Biochemist: The target is a type II toxin-antitoxin system VapC family toxin from Actinomycetota: MARTLDEGRLILNPVVYSEVSVGFASIESLDEALPPEDYEREDVPFEAAFLAGKAFLAYRKRGGEKRSPLPDFFIGAHAAVRKYRLLTRDTTRYRAYFPTVELIAP

The starting nanobody, numbered sequentially, is: QVQLVESGGGLVRPGGSLRLSCAASGSISLILGSGWYRQAPGKQRELVARITLVGRTAYADSVKGRFTISRDNAKNAVYLQMNSLKPEDTAVYYCNALILGDRYELYWGQGTQVTVSS

Predicted structure:
Amino acid sequence: MARTLDEGRLILNPVVYSEVSVGFASIESLDEALPPEDYEREDVPFEAAFLAGKAFLAYRKRGGEKRSPLPDFFIGAHAAVRKYRLLTRDTTRYRAYFPTVELIAP
Amino acid sequence: QVQLVESGGGLVRPGGSLRLSCAASGSISLILGSGWYRQAPGKQRELVARITLVGRTAYADSVKGRFTISRDNAKNAVYLQMNSLKPEDTAVYYCNALILGDRYELYWGQGTQVTVSS
């Protein structure tokens, strides 16, 4: 969930959308709850996908057990590439792998 | 864990008013978006009003001009002011909220009955 509070914009990418979707029975109900007018949808840029892969490589070198890039790496990389502030309560991983991203912890 | 608790329902005569409240309890949370829904017997649940994190609202056509959704971030609460109530507004009213915790989670309240009857 990438945010820019300076403009009041709320940015979702497909990875955040997927995570949110767990609580919804249909696309229609999710779109009703998170309308595109207020929750701007932006694809993950390929530059960010590449950075997510590099964050995953660092994670593996530090002994991480997952065999594929974690969703948080795509989210953090998207914010890093676009210089968005990131709204999250889970700050430890983002600080470790994306230290230049400003976090907004509610 | 977070719980949503609705209150303010009841019996009211046509033309009357009610104010529904939806309060989030538990650890402090950020409400990313919230809405009020209603379900009359034998009917599907329908959206009545929604409000986003930035305060933008939307309403079902059947309630526009009569109902107002609002939020109080300090109290982690969302409200539905219902004016000029009609018998057709009779339903169980549910709130939901998409809340940022460890992950994004959608919570539903258990509902409050609104009955508009002479």
């Amino acid at each position: 969930m990438a945010r820019t509070l300076d403009e009041g914009r709320l940015i979702l990418n497909p990875v955040v959308y997927s995570e949110v979707s767990v609580g919804f029975a249909s696309i229609e109900s999710l779109d009703e709850a998170l309308p595109p007018e207020d929750y701007e949808r932006e694809d993950v840029p390929f530059e960010a996908a590449f950075l997510a892969g590099k964050a995953f490589l660092a994670y593996r070198k530090r002994g991480g057990e997952k065999r594929s890039p974690l969703p948080d790496f795509f989210i953090g990389a998207h914010a890093a590439v676009r210089k968005y502030r990131l709204l999250t309560r889970d700050t430890t991983r983002y600080r470790a792998y994306f230290p230049t991203v400003e976090l907004i912890a509610p | 864990q977070v719980q949503l608790v609705e209150s303010g329902g009841g019996l009211v005569r046509p033309g009357g008013s009610l104010r529904l409240s939806c309060a989030a309890s538990g650890s402090i949370s950020l409400i990313l978006g919230s809405g009020w829904y209603r379900q009359a017997p034998g009917k599907q649940r329908e959206l009545v009003a929604r409000i986003t994190l930035v305060g933008r609202t939307a309403y079902a056509d059947s309630v526009k001009g009569r109902f107002t959704i609002s939020r109080d971030n300090a109290k982690n609460a969302v409200y539905l002011q219902m004016n000029s109530l009609k018998p057709e507004d009779t339903a169980v009213y549910y709130c939901n909220a998409l809340i940022l915790g460890d992950r994004y989670e959608l919570y539903w309240g258990q509902g409050t009955q609104v009955t508009v009857s002479s």

Structural biologist: Every structure and outcome here is a computed prediction, untested by experiment.

Biochemist: The first round is p.Leu100Phe/p.Tyr104Asn, in the binder's CDR3. Leu100 rests on target Leu87 and Pro106, Tyr104 on target Val16 and Val20. Is the variant predicted to bind more strongly?

Structural biologist: No, more weakly, and it has no reliable pose. Small, polar asparagine may cover those valines poorly, though either mutation could be responsible.

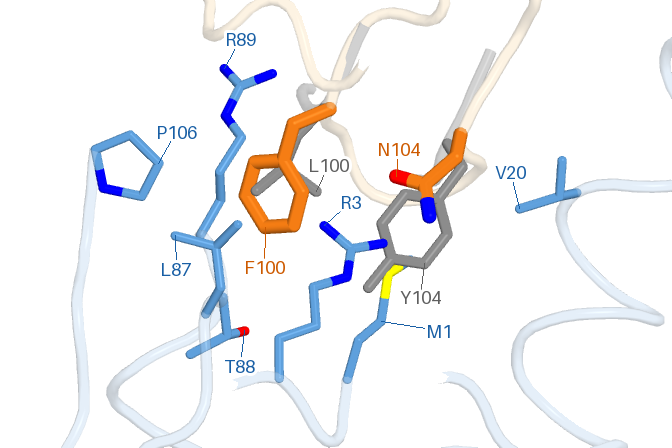
Mutations p.Leu100Phe/p.Tyr104Asn near target Val20, Leu87 and Pro106, with old side chains gray, new ones orange and target residues blue. Dashes in these pictures mark polar contacts in a single prediction; the description keeps to bonds found in a majority of the models.

Biochemist: In CDR1, Leu32's backbone hydrogen-bonds to target Tyr39; in CDR2, Thr52 lies against target Asp38 and Tyr39. Does p.Leu32Phe/p.Thr52Ser sacrifice predicted strength?

Structural biologist: Yes, it does. With the placement uncertain, I can only suggest that phenylalanine crowds the site or that threonine's methyl is missed.

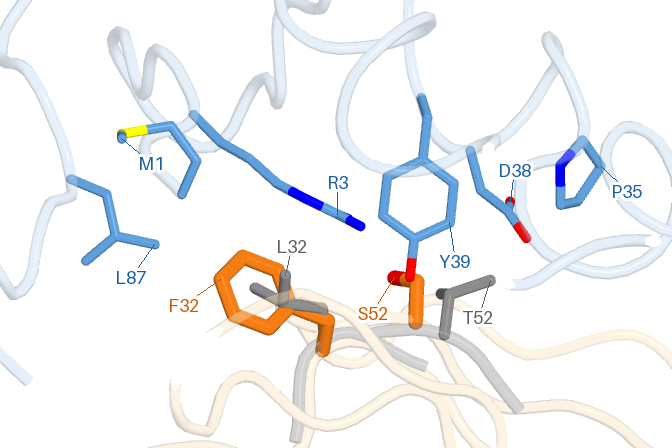
Mutations p.Leu32Phe/p.Thr52Ser with target Pro35, Asp38 and Tyr39.

Biochemist: Does p.Ile28Gln/p.Thr52Leu make a better binder in the model? Ile28, in CDR1, only grazes target Arg89, while Thr52 meets target Asp38 and Tyr39.

Structural biologist: No, a much worse one, without a convincing pose. Leucine adds bulk and removes a hydroxyl beside an acid, which may matter.

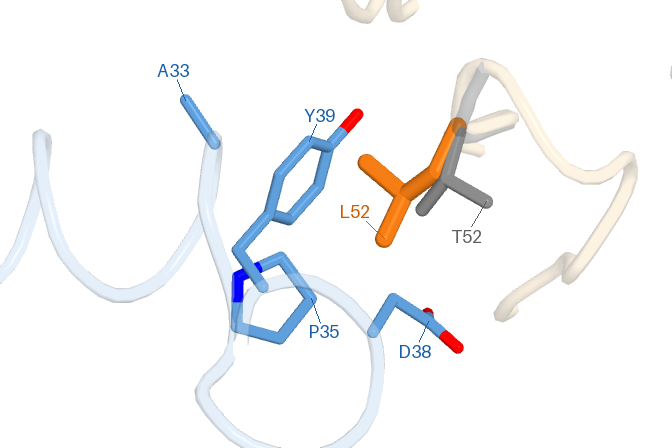
Mutation p.Thr52Leu, laid onto the earlier design's pose, near target Pro35, Asp38 and Tyr39.

Biochemist: Next, p.Thr52Ile/p.Arg103Thr changes that threonine again, along with CDR3's Arg103, which forms salt bridges with target Glu19 and Asp72. Predicted verdict?

Structural biologist: Strongly detrimental, with no dependable pose. Threonine cannot pair charges with those acids, and isoleucine lacks the hydroxyl; either loss could contribute.

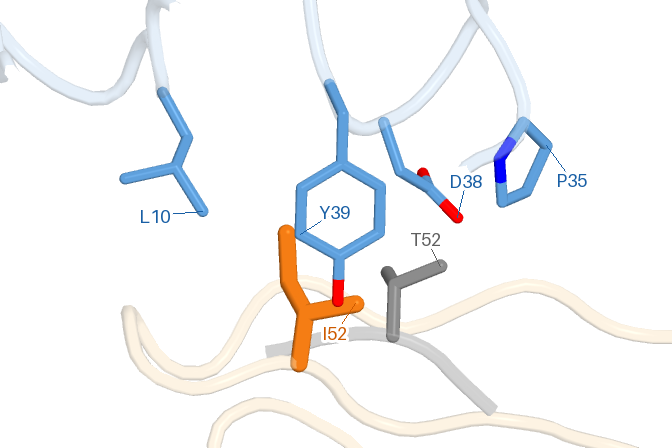
Mutation p.Thr52Ile beside target Pro35, Asp38 and Tyr39.

Biochemist: Does p.Leu100Arg/p.Arg103Pro improve predicted binding over the best design so far? It replaces the leucine on target Leu87 and Pro106 and the salt-bridging arginine.

Structural biologist: No, binding declines sharply, and the pose is unresolved. Charge probably suits that nonpolar patch badly, while proline removes the charge facing the acids and constrains the loop.

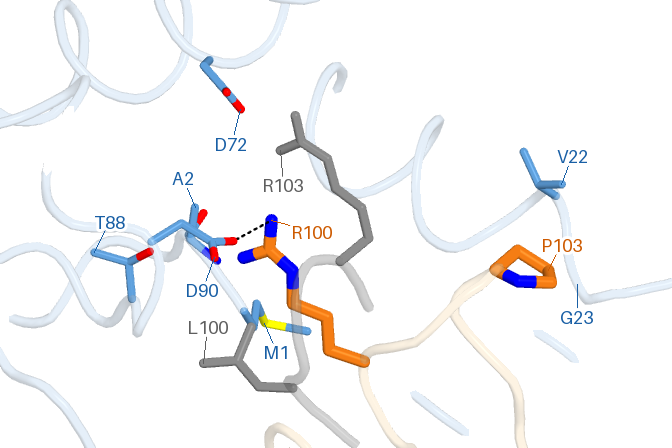
Mutations p.Leu100Arg/p.Arg103Pro with target Asp72, Thr88 and Asp90.

Biochemist: CDR3's Leu98 touches target Val20 and Leu34, and Leu100 still meets target Leu87 and Pro106. Does p.Leu98Met/p.Leu100Trp compromise predicted binding?

Structural biologist: Yes, it does, leaving no trustworthy pose. Both replacements are hydrophobic, so shape may be the problem.

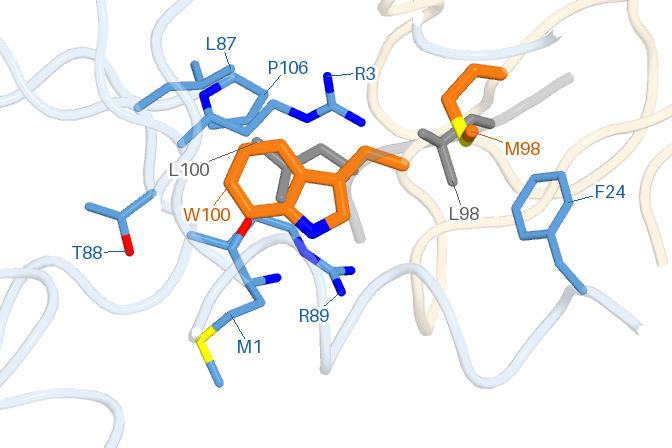
Mutations p.Leu98Met/p.Leu100Trp with target Phe24, Leu87 and Pro106.

Biochemist: CDR2's Leu53 touches target Leu10 and bonds through its backbone to target Tyr39; Tyr104 covers target Val16 and Val20. Is p.Leu53Val/p.Tyr104Trp expected to bind more strongly?

Structural biologist: Yes, and it becomes the best design so far. Val53 keeps those contacts and also packs against target Tyr39. Trp104 adds target Leu10, Leu12 and Tyr39 to the valines, suggesting its larger ring fills a hydrophobic hollow, though credit is shared. Binder Ser27, Gly101 and Asp102 gain backbone hydrogen bonds around target Thr88 and Arg89, while binder Leu30 loosens from target Leu87 and Pro106.

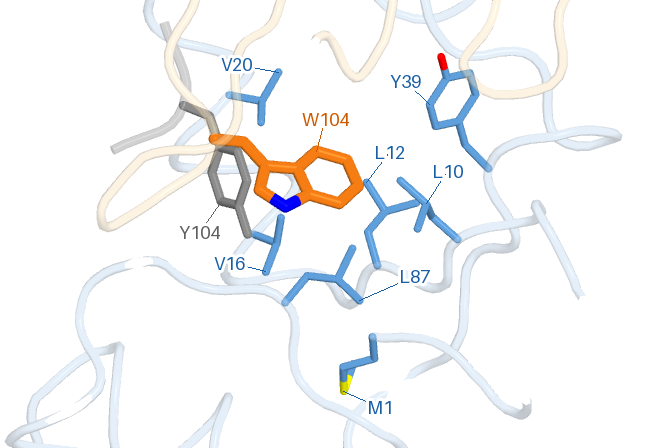
Mutation p.Tyr104Trp among target Leu10, Leu12, Val16, Val20 and Tyr39.

Biochemist: On that design, CDR2's Val54 contacts target Gly8 and Asp38, and CDR3's Leu106 contacts target Gly23 and Phe24. Does p.Val54Ala/p.Leu106Thr sacrifice predicted strength?

Structural biologist: No, strength improves, and both mutations carry forward. Ala54 retains only target Gly8. Thr106 stays against target Gly23 and hydrogen-bonds to target Val20's backbone. That bond may help, as may withdrawing a nonpolar group from the aspartate.

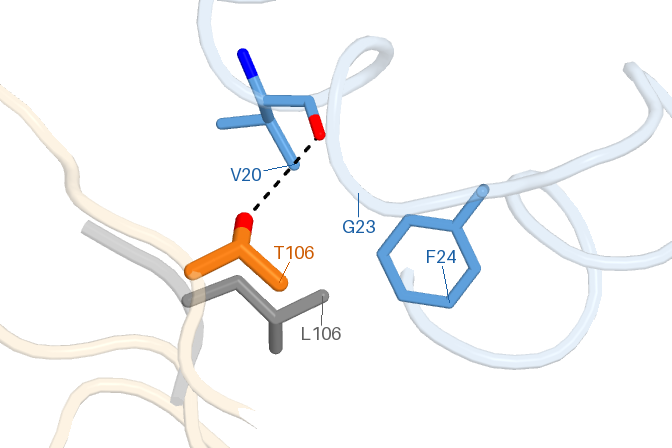
Mutation p.Leu106Thr beside target Val20, Gly23 and Phe24.

Biochemist: CDR1's Ser29 lies against target Arg89 and Pro106, and CDR2's Arg56 forms a salt bridge with target Asp38. Does p.Ser29Asn/p.Arg56Lys make a better predicted binder?

Structural biologist: No, a far worse one. Asn29 makes a backbone hydrogen bond to target Arg89, but binder Ser27 loses its own. Lys56 touches target Asp38 without the salt bridge, bonding instead to target Glu37's backbone. Positive charge alone seems insufficient.

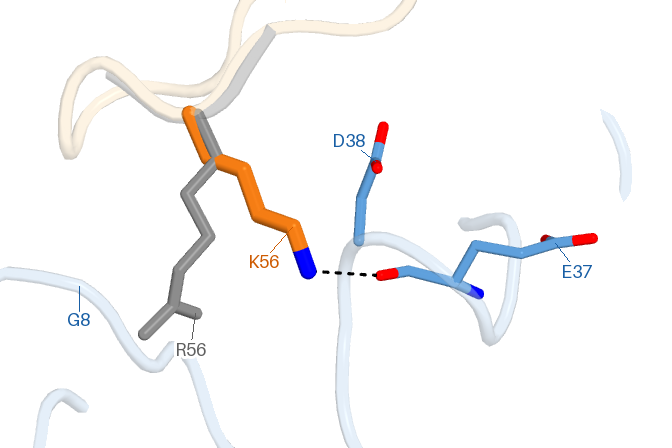
Mutation p.Arg56Lys near target Glu37 and Asp38, with the old binder laid onto the new pose.

Biochemist: Now p.Arg56Lys/p.Gly101Ser changes that salt-bridging arginine plus CDR3's Gly101, which bonds backbone to backbone with target Arg89. Predicted verdict?

Structural biologist: Strongly detrimental, and the pose shifts. Lys56 again trades the salt bridge for target Glu37's backbone, and Ser101 makes no lasting contact. The loop may need glycine's flexibility, though lysine is common to both declines.

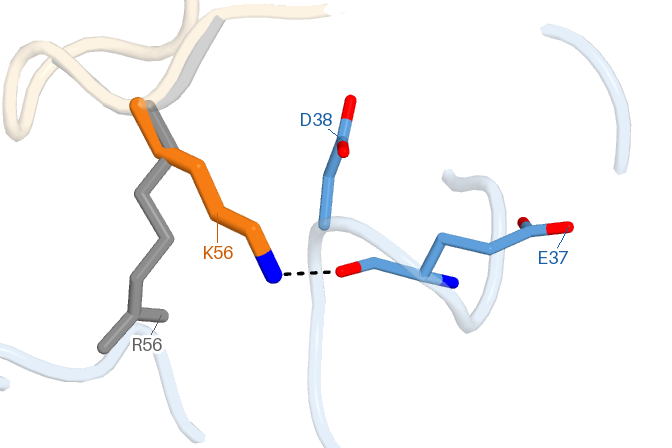
Mutation p.Arg56Lys beside target Glu37 and Asp38, with the old binder superposed on the new pose.

Biochemist: CDR1's Leu30 now just brushes target Leu87 and Pro106, while Thr106 touches target Gly23 and bonds to target Val20's backbone. Does p.Leu30Met/p.Thr106Phe improve on the best design so far in the predictions?

Structural biologist: Yes, binding improves, and we keep both. Met30 only skims target Pro106, whereas Phe106 packs against target Val20, Phe24 and Leu34, plausibly outweighing the lost hydrogen bond. Binder Trp104 leaves target Val20 and Tyr39 for target Leu87, packing against it and bonding to its backbone.

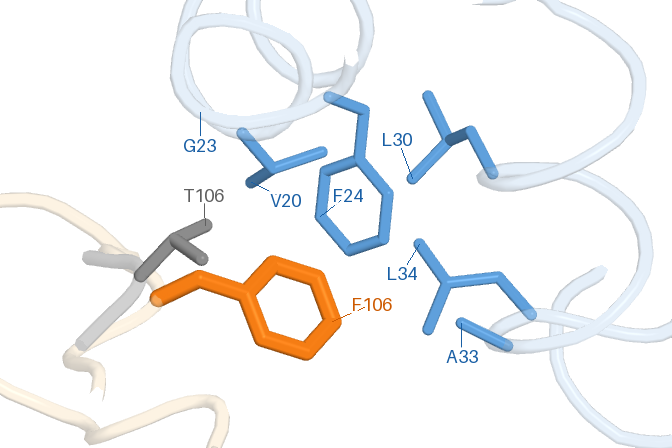
Mutation p.Thr106Phe among target Val20, Phe24 and Leu34.

Biochemist: CDR2's Arg50 bonds to target Glu32's backbone and rests on target Pro35; Leu100 covers target Leu87, Thr88 and Pro106. Does p.Arg50Phe/p.Leu100Ile compromise predicted binding?

Structural biologist: Yes, it does. Ile100 keeps the same partners, but Phe50 touches only target Ala33. I suspect the lost hydrogen bond, which phenylalanine's side chain cannot make.

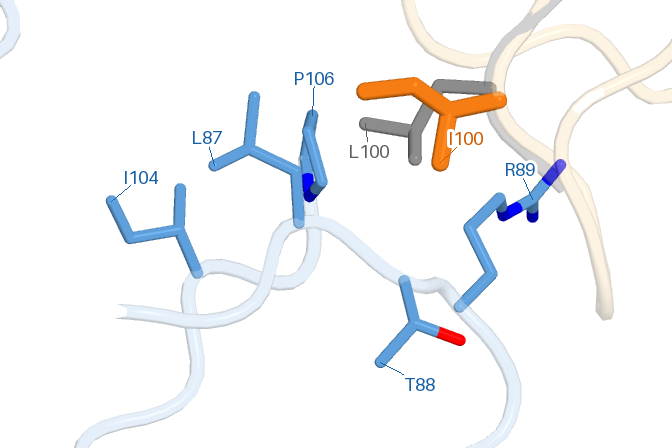
Mutation p.Leu100Ile with target Leu87, Thr88 and Pro106.

Biochemist: CDR3's Asn96 grazes target Phe24, and Arg103 pairs with target Glu19 and Asp72. Is p.Asn96Ser/p.Arg103Tyr predicted to bind more strongly?

Structural biologist: No, more weakly. Ser96 has no stable contact, Tyr103 scarcely reaches target Glu19, and binder Trp104 loses target Leu87. Together with the threonine and proline variants, this suggests the acids favor arginine's charge.

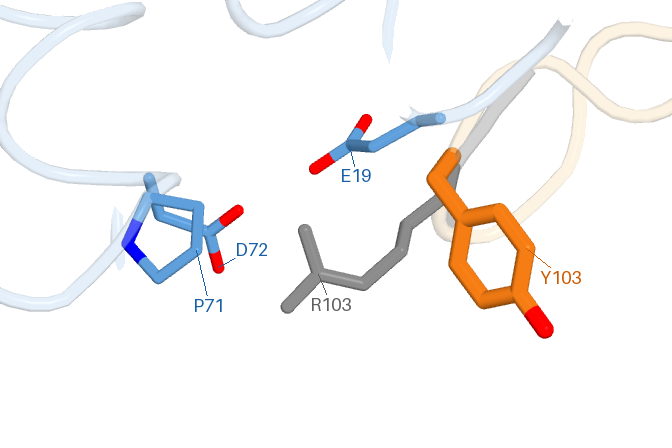
Mutation p.Arg103Tyr near target Glu19, Pro71 and Asp72.

Biochemist: Trp104 contacts target Leu10, Leu12, Val16 and Leu87; Phe106 contacts target Val20, Phe24 and Leu34. Does p.Trp104Leu/p.Phe106Leu sacrifice predicted strength?

Structural biologist: Yes, a great deal. Leu104 reaches only target Val20, Leu106 meets target Gly23 and Phe24, and binder Gly101 and Asp102 lose their backbone bonds. The leucines apparently cannot fill the space the rings occupy.

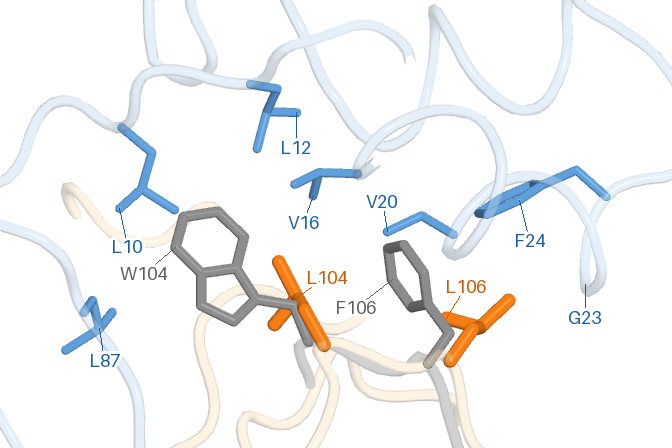
Mutations p.Trp104Leu/p.Phe106Leu with target Leu10, Leu12, Val16, Val20 and Phe24.

Biochemist: Ser29 now lightly touches target Arg89; Val53 packs against target Leu10 and Tyr39, with a backbone bond to the latter. Does p.Ser29Tyr/p.Val53Thr make a better modelled binder?

Structural biologist: No, a much worse one. Yet Tyr29 bonds to target Arg89 and packs against it and Pro106, while Thr53 adds a hydrogen bond to target Tyr39 in place of packing there. The contacts don't readily explain this; burying a hydroxyl may be costly.

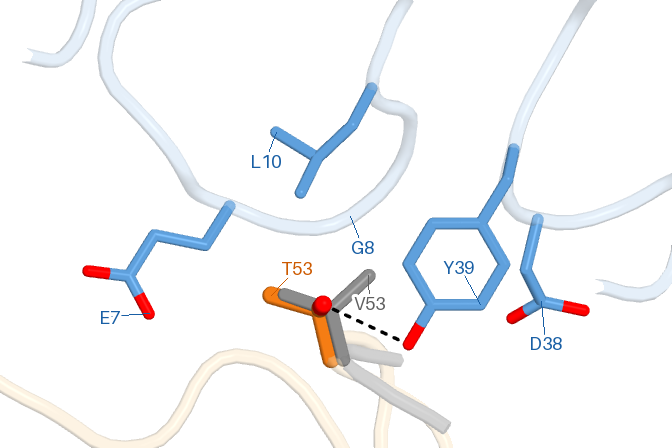
Mutation p.Val53Thr beside target Leu10, Asp38 and Tyr39.

Biochemist: Thr52 now contacts target Pro35, Asp38 and Tyr39, hydrogen-bonding to the aspartate; Phe106 sits on target Val20, Phe24 and Leu34. Predicted verdict on p.Thr52Asp/p.Phe106Tyr?

Structural biologist: Strongly detrimental, with no credible pose. Asp52 could repel target Asp38, and tyrosine's hydroxyl might fit poorly among those nonpolar residues.

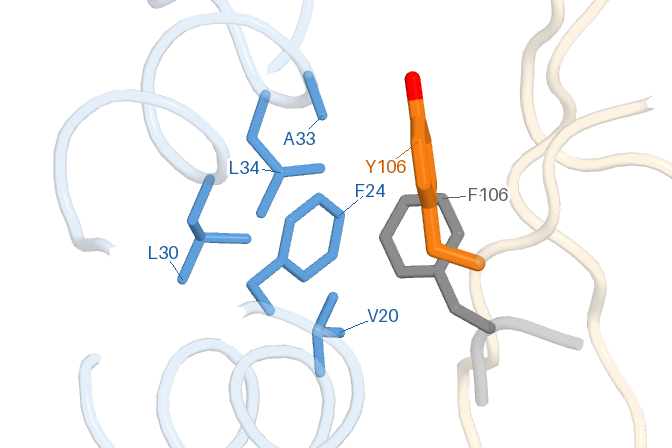
Mutation p.Phe106Tyr near target Val20, Phe24 and Leu34.

Biochemist: Val53 contacts target Leu10 and Tyr39, and Leu100 contacts target Leu87, Thr88 and Pro106. Does p.Val53Ala/p.Leu100Tyr improve predicted binding over the best design so far?

Structural biologist: No, binding declines. Tyr100 keeps those partners and adds target Ala105, but Ala53 retains only the backbone bond to target Tyr39. Alanine may be too short, although the other position 100 variants also fare worse.

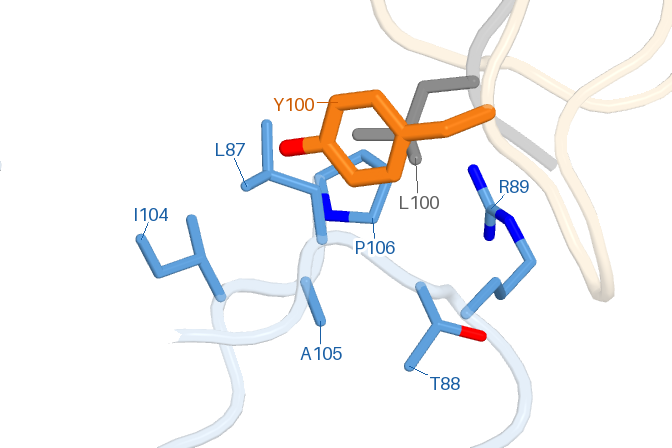
Mutation p.Leu100Tyr with target Leu87, Thr88, Ala105 and Pro106.

Biochemist: CDR1's Gly33 just brushes target Tyr39, where Val53 packs and bonds beside target Leu10. Does p.Gly33Asn/p.Val53Thr compromise predicted binding?

Structural biologist: Yes, severely. Asn33 touches target Leu34 and bonds to target Tyr39 and Ala33's backbone. However, Thr53 hardly reaches target Leu10 or Tyr39, and binder Leu32 loses both. The added side chain may push its neighbors away, though threonine also features in an earlier decline.

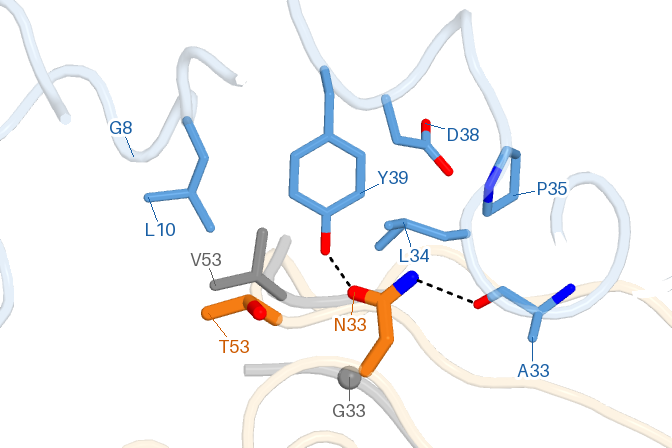
Mutations p.Gly33Asn/p.Val53Thr with target Leu10, Ala33, Leu34 and Tyr39.

Biochemist: Which design is best overall?

Structural biologist: The one from round eleven, carrying p.Leu30Met/p.Leu53Val/p.Val54Ala/p.Tyr104Trp/p.Leu106Phe. It has a confident interface and is predicted to bind far better than the start: QVQLVESGGGLVRPGGSLRLSCAASGSISMILGSGWYRQAPGKQRELVARITVAGRTAYADSVKGRFTISRDNAKNAVYLQMNSLKPEDTAVYYCNALILGDRWEFYWGQGTQVTVSS

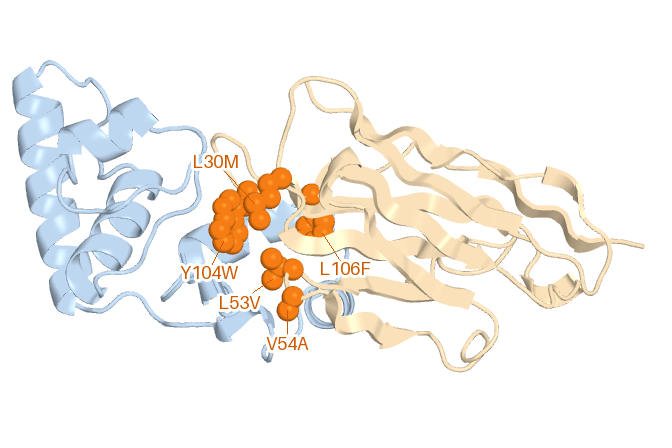
The final complex, target pale blue and binder pale orange, with side chains differing from the start as orange spheres.

Biochemist: What does this target want from a binder?

Structural biologist: Remembering that every mutation comes paired, the predictions favor a hydrophobic CDR3 core: Trp104 against target Leu10, Leu12, Val16 and Leu87, Phe106 against target Val20, Phe24 and Leu34, and leucines at 98 and 100. Around it, they favor binder Arg103 facing target Glu19 and Asp72, and Gly101 for the backbone bond to target Arg89.

In CDR2, they favor Arg50 bonding to target Glu32's backbone, Thr52 and Arg56 engaging target Asp38, nonpolar Val53 against target Leu10 and Tyr39, and a small Ala54. Binder Leu32 and Val53 also hold target Tyr39 through their backbones.

They disfavor replacing those arginines, even with lysine at 56, swapping both rings for leucine, exchanging Thr52, making position 53 polar, or adding side chains at Gly33 and Gly101. Extra hydrogen bonds alone do not promise stronger predicted binding.